# A nanobody against dynein light chain roadblock

An asparagine at the start of a helix marks this site on dynein light chain roadblock, beside a strand whose backbone is open to hydrogen bonding. The binder was a 118-residue nanobody. All structures and outcomes here were model predictions, so experiments might show different effects.

Target sequence: MAEVEETLKRIQSQNGVQGIIIVNAEGIPIKTTLDNASTVQYAGLIHQLVMKARSTVRDIDPQNDLTFLRIRSKKNEIMIAPGESEHIRTIS

Starting nanobody: QVQLVESGGGLVQPGGSLRLSCAASGFSLRYVTMNWYRQVPGQGLEWVTSISPDGITDYADSVKGRFTVSRDNPKSTVSLQMNSLKPEDTGVYYCMAEEKSYLRSFHWGQGTQVTVSS

This is the structural model for those sequences.
Amino acid sequence: MAEVEETLKRIQSQNGVQGIIIVNAEGIPIKTTLDNASTVQYAGLIHQLVMKARSTVRDIDPQNDLTFLRIRSKKNEIMIAPGESEHIRTIS
Amino acid sequence: QVQLVESGGGLVQPGGSLRLSCAASGFSLRYVTMNWYRQVPGQGLEWVTSISPDGITDYADSVKGRFTVSRDNPKSTVSLQMNSLKPEDTGVYYCMAEEKSYLRSFHWGQGTQVTVSS
Repeated sequence: MAEVEETLKRIQSQNGVQGIIIVNAEGIPIKTTLDNASTVQYAGLIHQLVMKARSTVRDIDPQNDLTFLRIRSKKNEIMIAPGESEHIRTIS
Repeated sequence: QVQLVESGGGLVQPGGSLRLSCAASGFSLRYVTMNWYRQVPGQGLEWVTSISPDGITDYADSVKGRFTVSRDNPKSTVSLQMNSLKPEDTGVYYCMAEEKSYLRSFHWGQGTQVTVSS
């Protein structure tokens, strides 16, 4: 329990990290450093993309699993680390 | 353990009213902002309204003037009075508690169905 919060504090303190959102397996945000509107918007928009990425990795090789997804755009980068029951999404 | 239980949903005709309730346990409402969200099938969560610990309210434009949120901290409940209901208000309504801390935590109820239809 305290290990998760300590890990999140380390990630937040890294250069360039603008926010962290943690979602459950259904993509519902449960922890955030961003405002509520951004949190809900980002969680909803990204959830289906992450589900498709995981499905794609498993379709290519059923013995594999998605461990990291990075989305880089002109202005920022979204990094997603899937876990068993929680997903960490950072925006830098 | 933190728990939120919504109630009061149901079927209502357009123009009708409903009052939703959210019963909280495992924490004090006194220090948290409480929120209502709704989900229309096939769409994401839509913010409806918030009420701060101080009783300051805010509403989505689509519900202003029709919905009123209130809190009763001694009874550990938050209520949503919904008047002049429209078919577009149909959805599952979720109560959400946000804890104010460095990393904010969201606690969600299981939802209550509201259906506005003739």

Numbering runs sequentially along each chain, without an antibody scheme. The binder's CDR3 loop lay along the target strand from Ile30 to Thr32, while its framework residues Tyr37 and Trp108 rested against target Val40 and Ile28, respectively. Each round made one edit to the current lead, the best design so far.

## Round 1: glutamate 98 to isoleucine

Binder Glu98, in CDR3, hydrogen-bonded to target Asn36. Compared with the starting design, the variant's predicted affinity was lower, and the edit was dropped. No reliable pose emerged. Isoleucine's side chain cannot hydrogen-bond, which probably cost it the link to Asn36.

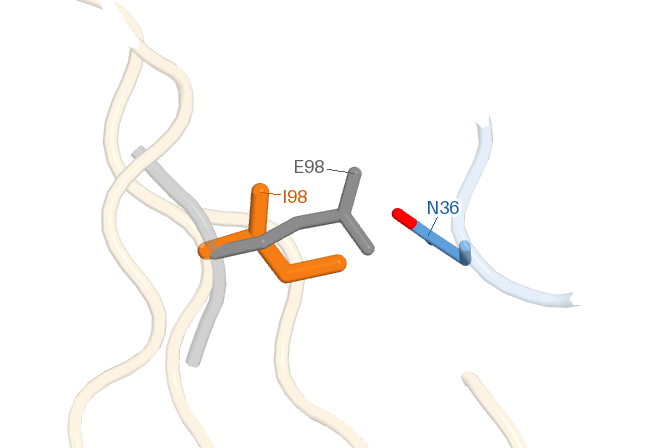
Glutamate 98 to isoleucine near target Asn36, with the old side chain gray, the new one orange and target residues blue. Only one of the repeated predictions is pictured each time, with dashes for its possible hydrogen bonds; the text follows the consensus of the predictions, so the two can differ.

## Round 2: arginine 104 to tyrosine

In CDR3, Arg104 lay against target Thr32, paired backbones with it, and hydrogen-bonded to Asn36 and the Leu34 backbone. Next to the current lead, the variant was predicted to bind far worse. Its placement was uncertain. A rigid ring probably could not reproduce arginine's flexible reach and multiple hydrogen-bond donors.

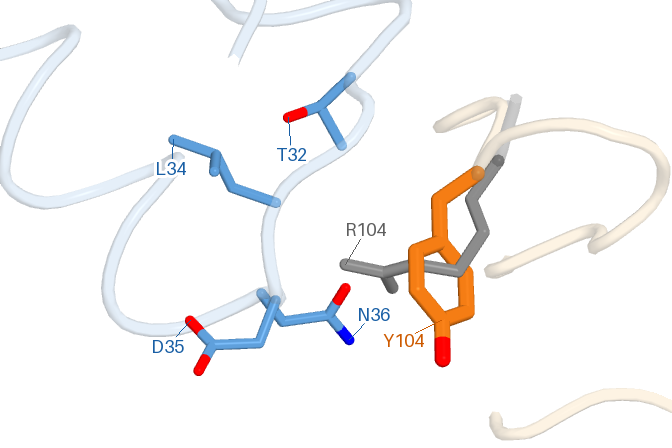
Arginine 104 to tyrosine, with target Thr32, Leu34, Asp35 and Asn36.

## Round 3: serine 105 to leucine

Ser105, also in CDR3, hydrogen-bonded to target Lys31. Modelled affinity decreased with leucine, and no dependable pose was found. The edit removed a hydroxyl and added bulk, either of which might have mattered.

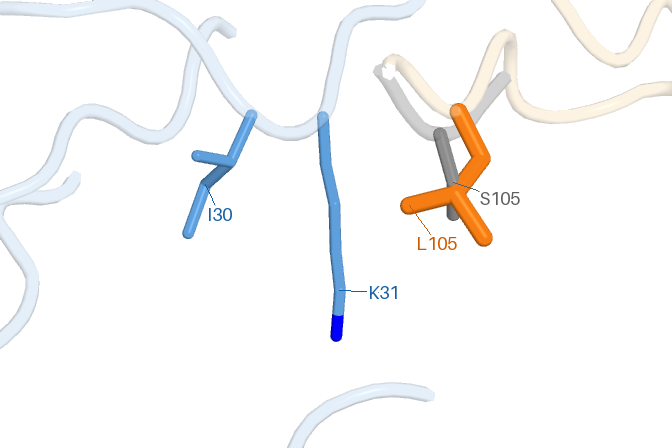
Serine 105 to leucine, beside target Ile30 and Lys31.

## Round 4: glutamate 98 to aspartate

This edit shortened the binder's link to target Asn36 by one carbon while keeping its charge. The variant was dropped, with much weaker predicted binding. The model could not place it reliably. Charge alone seemed insufficient, and glutamate's reach probably mattered.

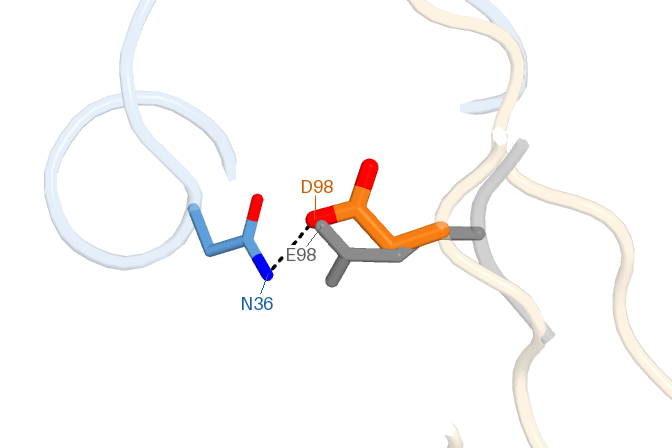
Glutamate 98 to aspartate, near target Asn36.

## Round 5: serine 105 to phenylalanine

An aromatic ring replaced the serine bonded to target Lys31. The prediction was a large regression from the current lead. The pose was unresolved, but a heavier penalty than leucine's suggested that bulk was a problem here.

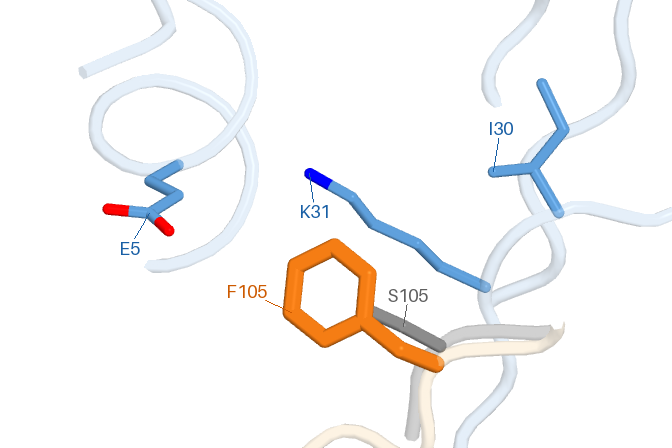
Serine 105 to phenylalanine, with target Glu5, Ile30 and Lys31.

## Round 6: tyrosine 102 to tryptophan

Tyr102, in CDR3, only grazed target Gln12. The edit was computed to enhance affinity, and the variant became the current lead. Tryptophan settled against target Leu8, Lys9 and Gln12 on a helix, and Thr33 on a loop. Its broader ring likely covered surface that tyrosine had left unused.

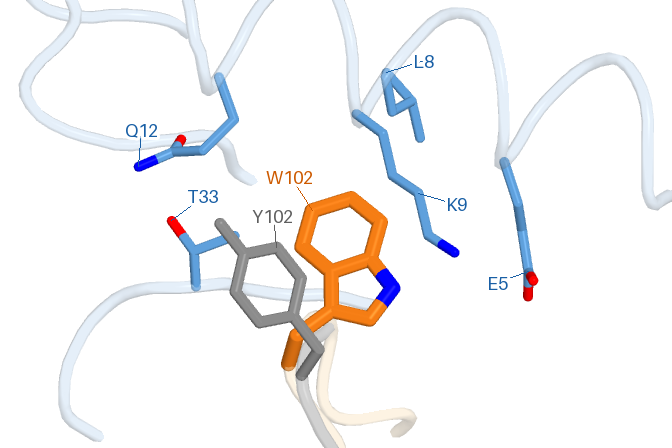
Tyrosine 102 to tryptophan, with target Leu8, Lys9, Gln12 and Thr33.

## Round 7: methionine 96 to histidine

Met96, at the base of CDR3, brushed target Asn36. Predicted affinity was lower than the current lead's. Histidine made similarly faint contact, and binder Phe106 gained contact with target Thr39. These contacts did not explain the decline.

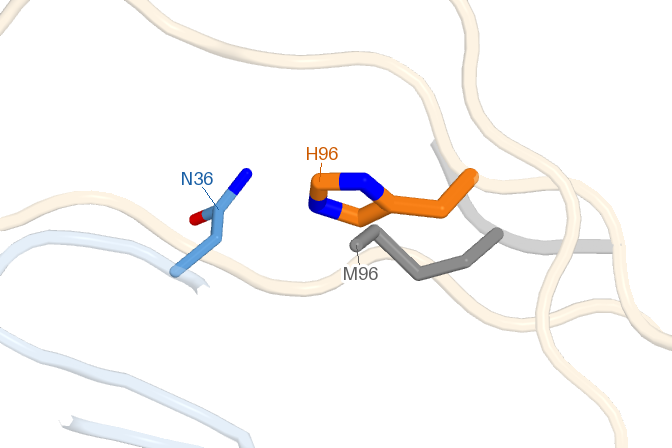
Methionine 96 to histidine, near target Asn36.

## Round 8: phenylalanine 106 to valine

In CDR3, Phe106 nestled against target Pro29, Ile30, Thr32 and Asn36, with a backbone hydrogen bond to Ile30. The variant was predicted to bind worse. Valine kept that bond and touched Pro29 and Ile30, but lost Thr32 and Asn36. It was probably too small to span the patch.

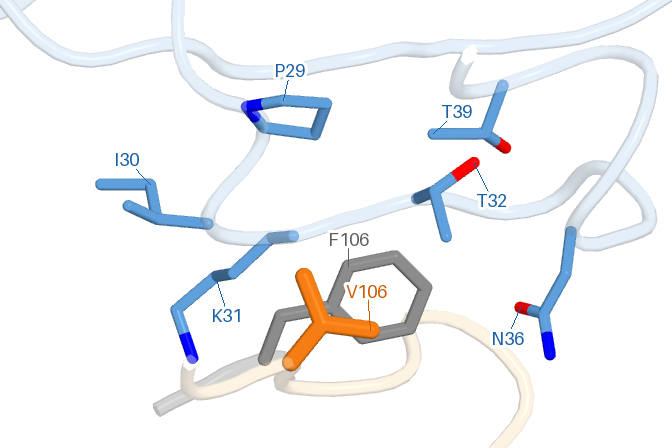
Phenylalanine 106 to valine, with target Pro29, Ile30, Thr32 and Asn36.

## Round 9: phenylalanine 106 to glutamate

A carboxylate replaced the same ring beside target Pro29 and Ile30. Modelled affinity fell sharply, and no trustworthy pose remained. Burying a charge against this partly nonpolar surface was probably costly.

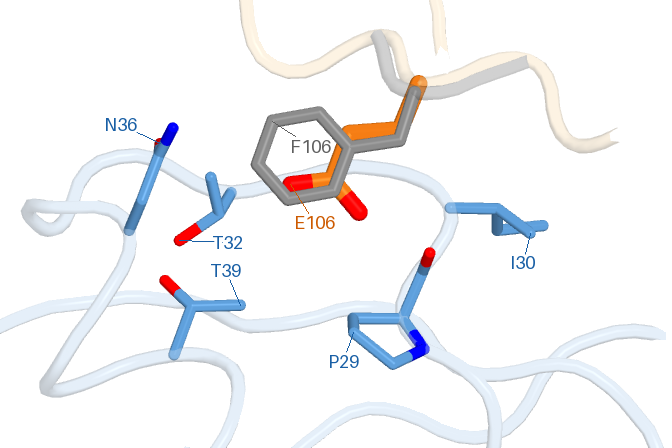
Phenylalanine 106 to glutamate, laid onto the earlier pose beside target Pro29, Ile30, Thr32 and Asn36.

## Round 10: arginine 104 to leucine

Arg104 still linked the binder to target Thr32, Leu34 and Asn36. The variant was set aside, with weaker predicted binding. Leucine kept the Thr32 backbone bond and rested against Thr32 and Asn36, but lacked arginine's other hydrogen bonds.

Elsewhere, binder Tyr37 bonded to target Asn36, Phe106 reached Thr39, and Leu103 took over Trp102's contact with Thr33. These shifts apparently did not repay the lost bonds.

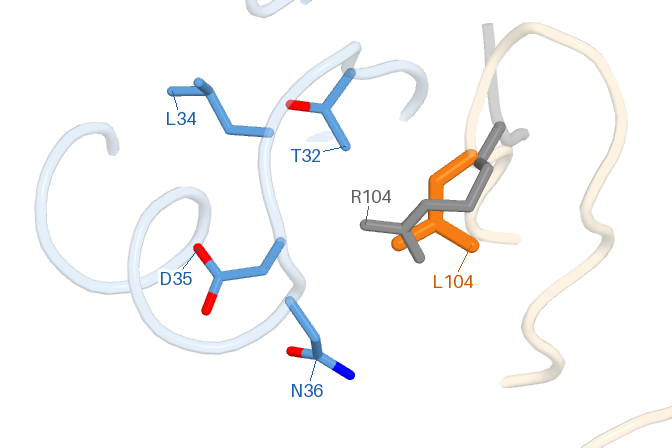
Arginine 104 to leucine, with target Thr32, Leu34, Asp35 and Asn36.

## Round 11: tryptophan 102 to aspartate

Binder Trp102 covered target Leu8, Lys9, Gln12 and Thr33. The prediction was a regression from the current lead. Aspartate held no lasting target contact, despite the nearby lysine, suggesting that this spot rewarded surface coverage more than negative charge.

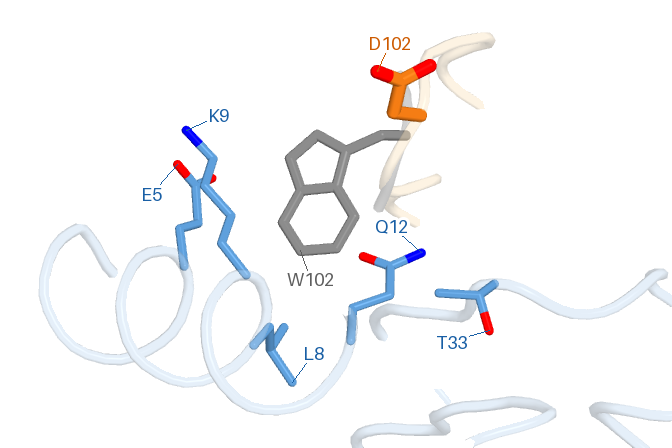
Tryptophan 102 to aspartate, with target Leu8, Lys9, Gln12 and Thr33.

## Round 12: serine 105 to proline

Binder Ser105 still carried its hydrogen bond to target Lys31. The edit was predicted to enhance affinity and was carried forward alongside Trp102. Proline only skimmed target Ile30 and Lys31, and binder Arg104 lost its packing against Thr32.

The contacts did not explain the gain. Proline may have stiffened the loop between its backbone bonds at positions 104 and 106. Serine's hydrogen bond was evidently dispensable, pointing to bulk as the earlier difficulty.

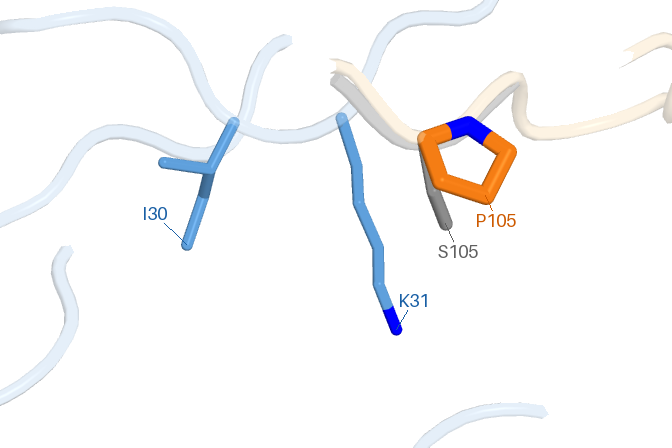
Serine 105 to proline, beside target Ile30 and Lys31.

## Round 13: phenylalanine 106 to isoleucine

Phe106 still spanned target Pro29, Ile30, Thr32 and Asn36. The variant's computed affinity was lower than the current lead's. Isoleucine kept the backbone bond and contact with Ile30 and Thr32, but lost Pro29 and Asn36. Binder Leu45 and Trp108 gained contact with target Val40, and Arg104 regained packing against Thr32. Like valine, isoleucine seemed unable to replace a broad ring.

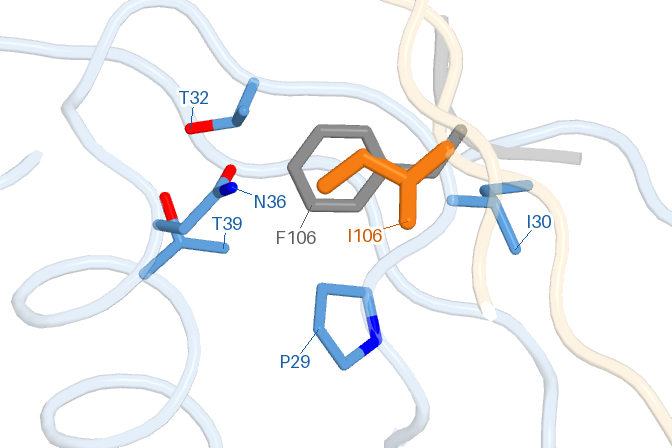
Phenylalanine 106 to isoleucine, with target Pro29, Ile30, Thr32 and Asn36.

## Round 14: proline 105 to isoleucine

Binder Pro105 sat lightly against target Ile30 and Lys31. Next to the current lead, the variant was expected to bind worse. Isoleucine touched both just as faintly, and binder Leu45 reached target Ile28. However, binder Trp102 lost contact with Gln12 and with Glu5, to which it had by then formed a hydrogen bond. Removing proline's constraint may have shifted the loop.

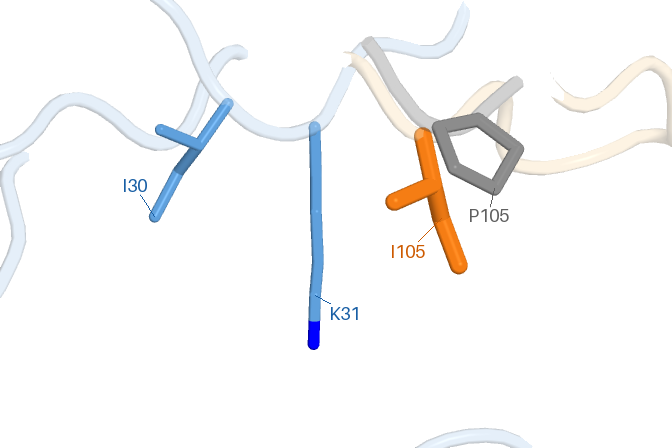
Proline 105 to isoleucine, beside target Ile30 and Lys31.

## Round 15: leucine 103 to isoleucine

Leu103, in CDR3, rested against target Lys31 and Thr32. Predicted affinity increased, and the edit joined Trp102 and Pro105 in the current lead. Isoleucine kept those contacts and added target Ile20 and Thr33. Branching closer to the backbone probably fitted this surface better and suited an extended chain.

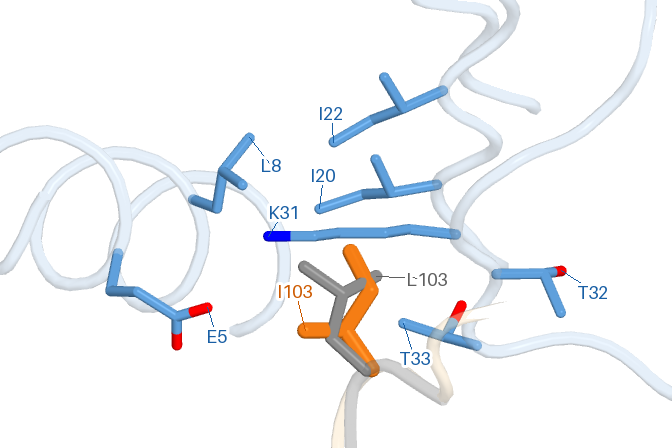
Leucine 103 to isoleucine, with target Ile20, Lys31, Thr32 and Thr33.

## Round 16: isoleucine 103 to asparagine

Binder Ile103 lay among target Ile20, Lys31, Thr32 and Thr33. The variant was dropped, with far weaker predicted binding. It could not be positioned reliably. A polar amide probably paid for shedding water without replacing the hydrophobic contact.

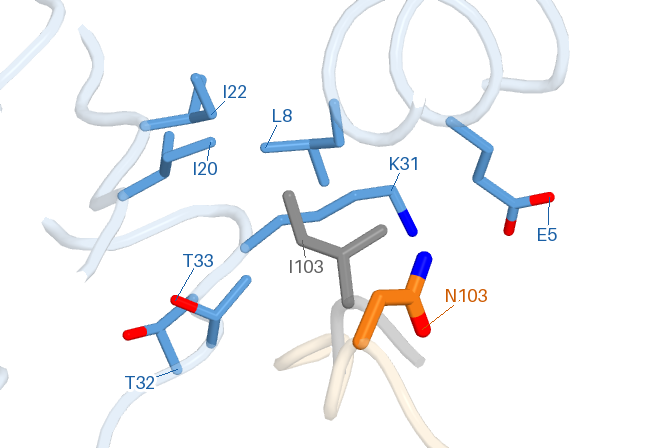
Isoleucine 103 to asparagine, with target Ile20, Lys31, Thr32 and Thr33.

## Round 17: arginine 104 to asparagine

Binder Arg104 hydrogen-bonded to target Asn36 and the backbones of Thr32 and Leu34. The prediction was a large regression, without a settled pose. Asparagine can donate hydrogen bonds, but was probably too short to reach arginine's partners.

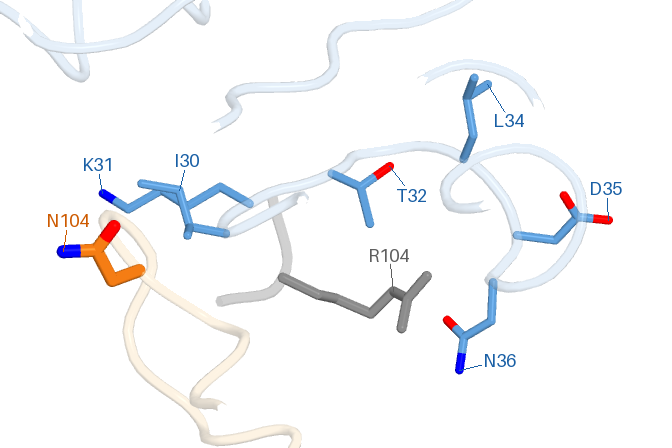
Arginine 104 to asparagine, laid onto the earlier pose near target Thr32, Leu34, Asp35 and Asn36.

## Round 18: arginine 104 to glutamate

This edit reversed the charge of the binder residue bonded to target Thr32, Leu34 and Asn36. It was computed to lower affinity greatly, and the pose was uncertain. Glutamate's side chain cannot donate to a backbone carbonyl, and nearby target Asp35 may have repelled it.

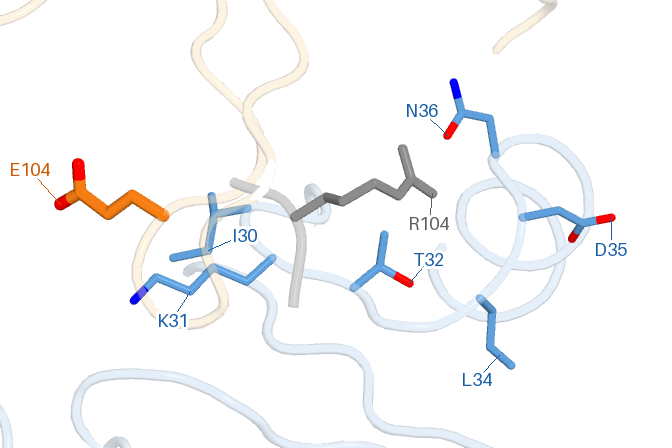
Arginine 104 to glutamate, laid onto the earlier pose near target Thr32, Leu34, Asp35 and Asn36.

## The final design

The best design came from round 15 and combined tyrosine 102 to tryptophan, leucine 103 to isoleucine and serine 105 to proline. It was predicted to bind far better than the start, with moderate confidence in its interface.

Final nanobody: QVQLVESGGGLVQPGGSLRLSCAASGFSLRYVTMNWYRQVPGQGLEWVTSISPDGITDYADSVKGRFTVSRDNPKSTVSLQMNSLKPEDTGVYYCMAEEKSWIRPFHWGQGTQVTVSS

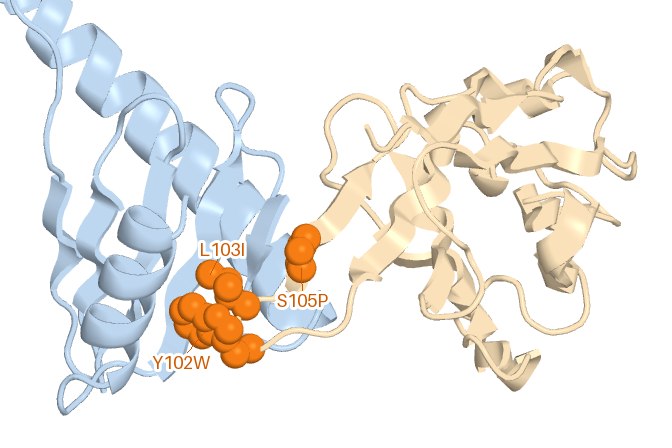
The final complex, with the target pale blue, the binder pale orange and the changed side chains as orange spheres.

## What this target wants

The predictions favored a CDR3 hydrogen-bonded to the backbone of target Ile30 and Thr32, with proline at binder position 105 between those bonds. They favored tryptophan at 102 against the target helix, isoleucine at 103 reaching target Ile20, and phenylalanine at 106 spanning target Pro29 to Asn36. Binder Arg104 and Glu98 supplied long polar side chains for target Asn36, with arginine also reaching the Leu34 backbone. Framework Tyr37 and Trp108 flanked the site but were never varied.

The predictions disfavored bulky side chains at binder position 105, smaller aliphatic ones at 106, acids at 102 or 106, asparagine at 103, histidine at 96, and every tested replacement of Glu98 or Arg104.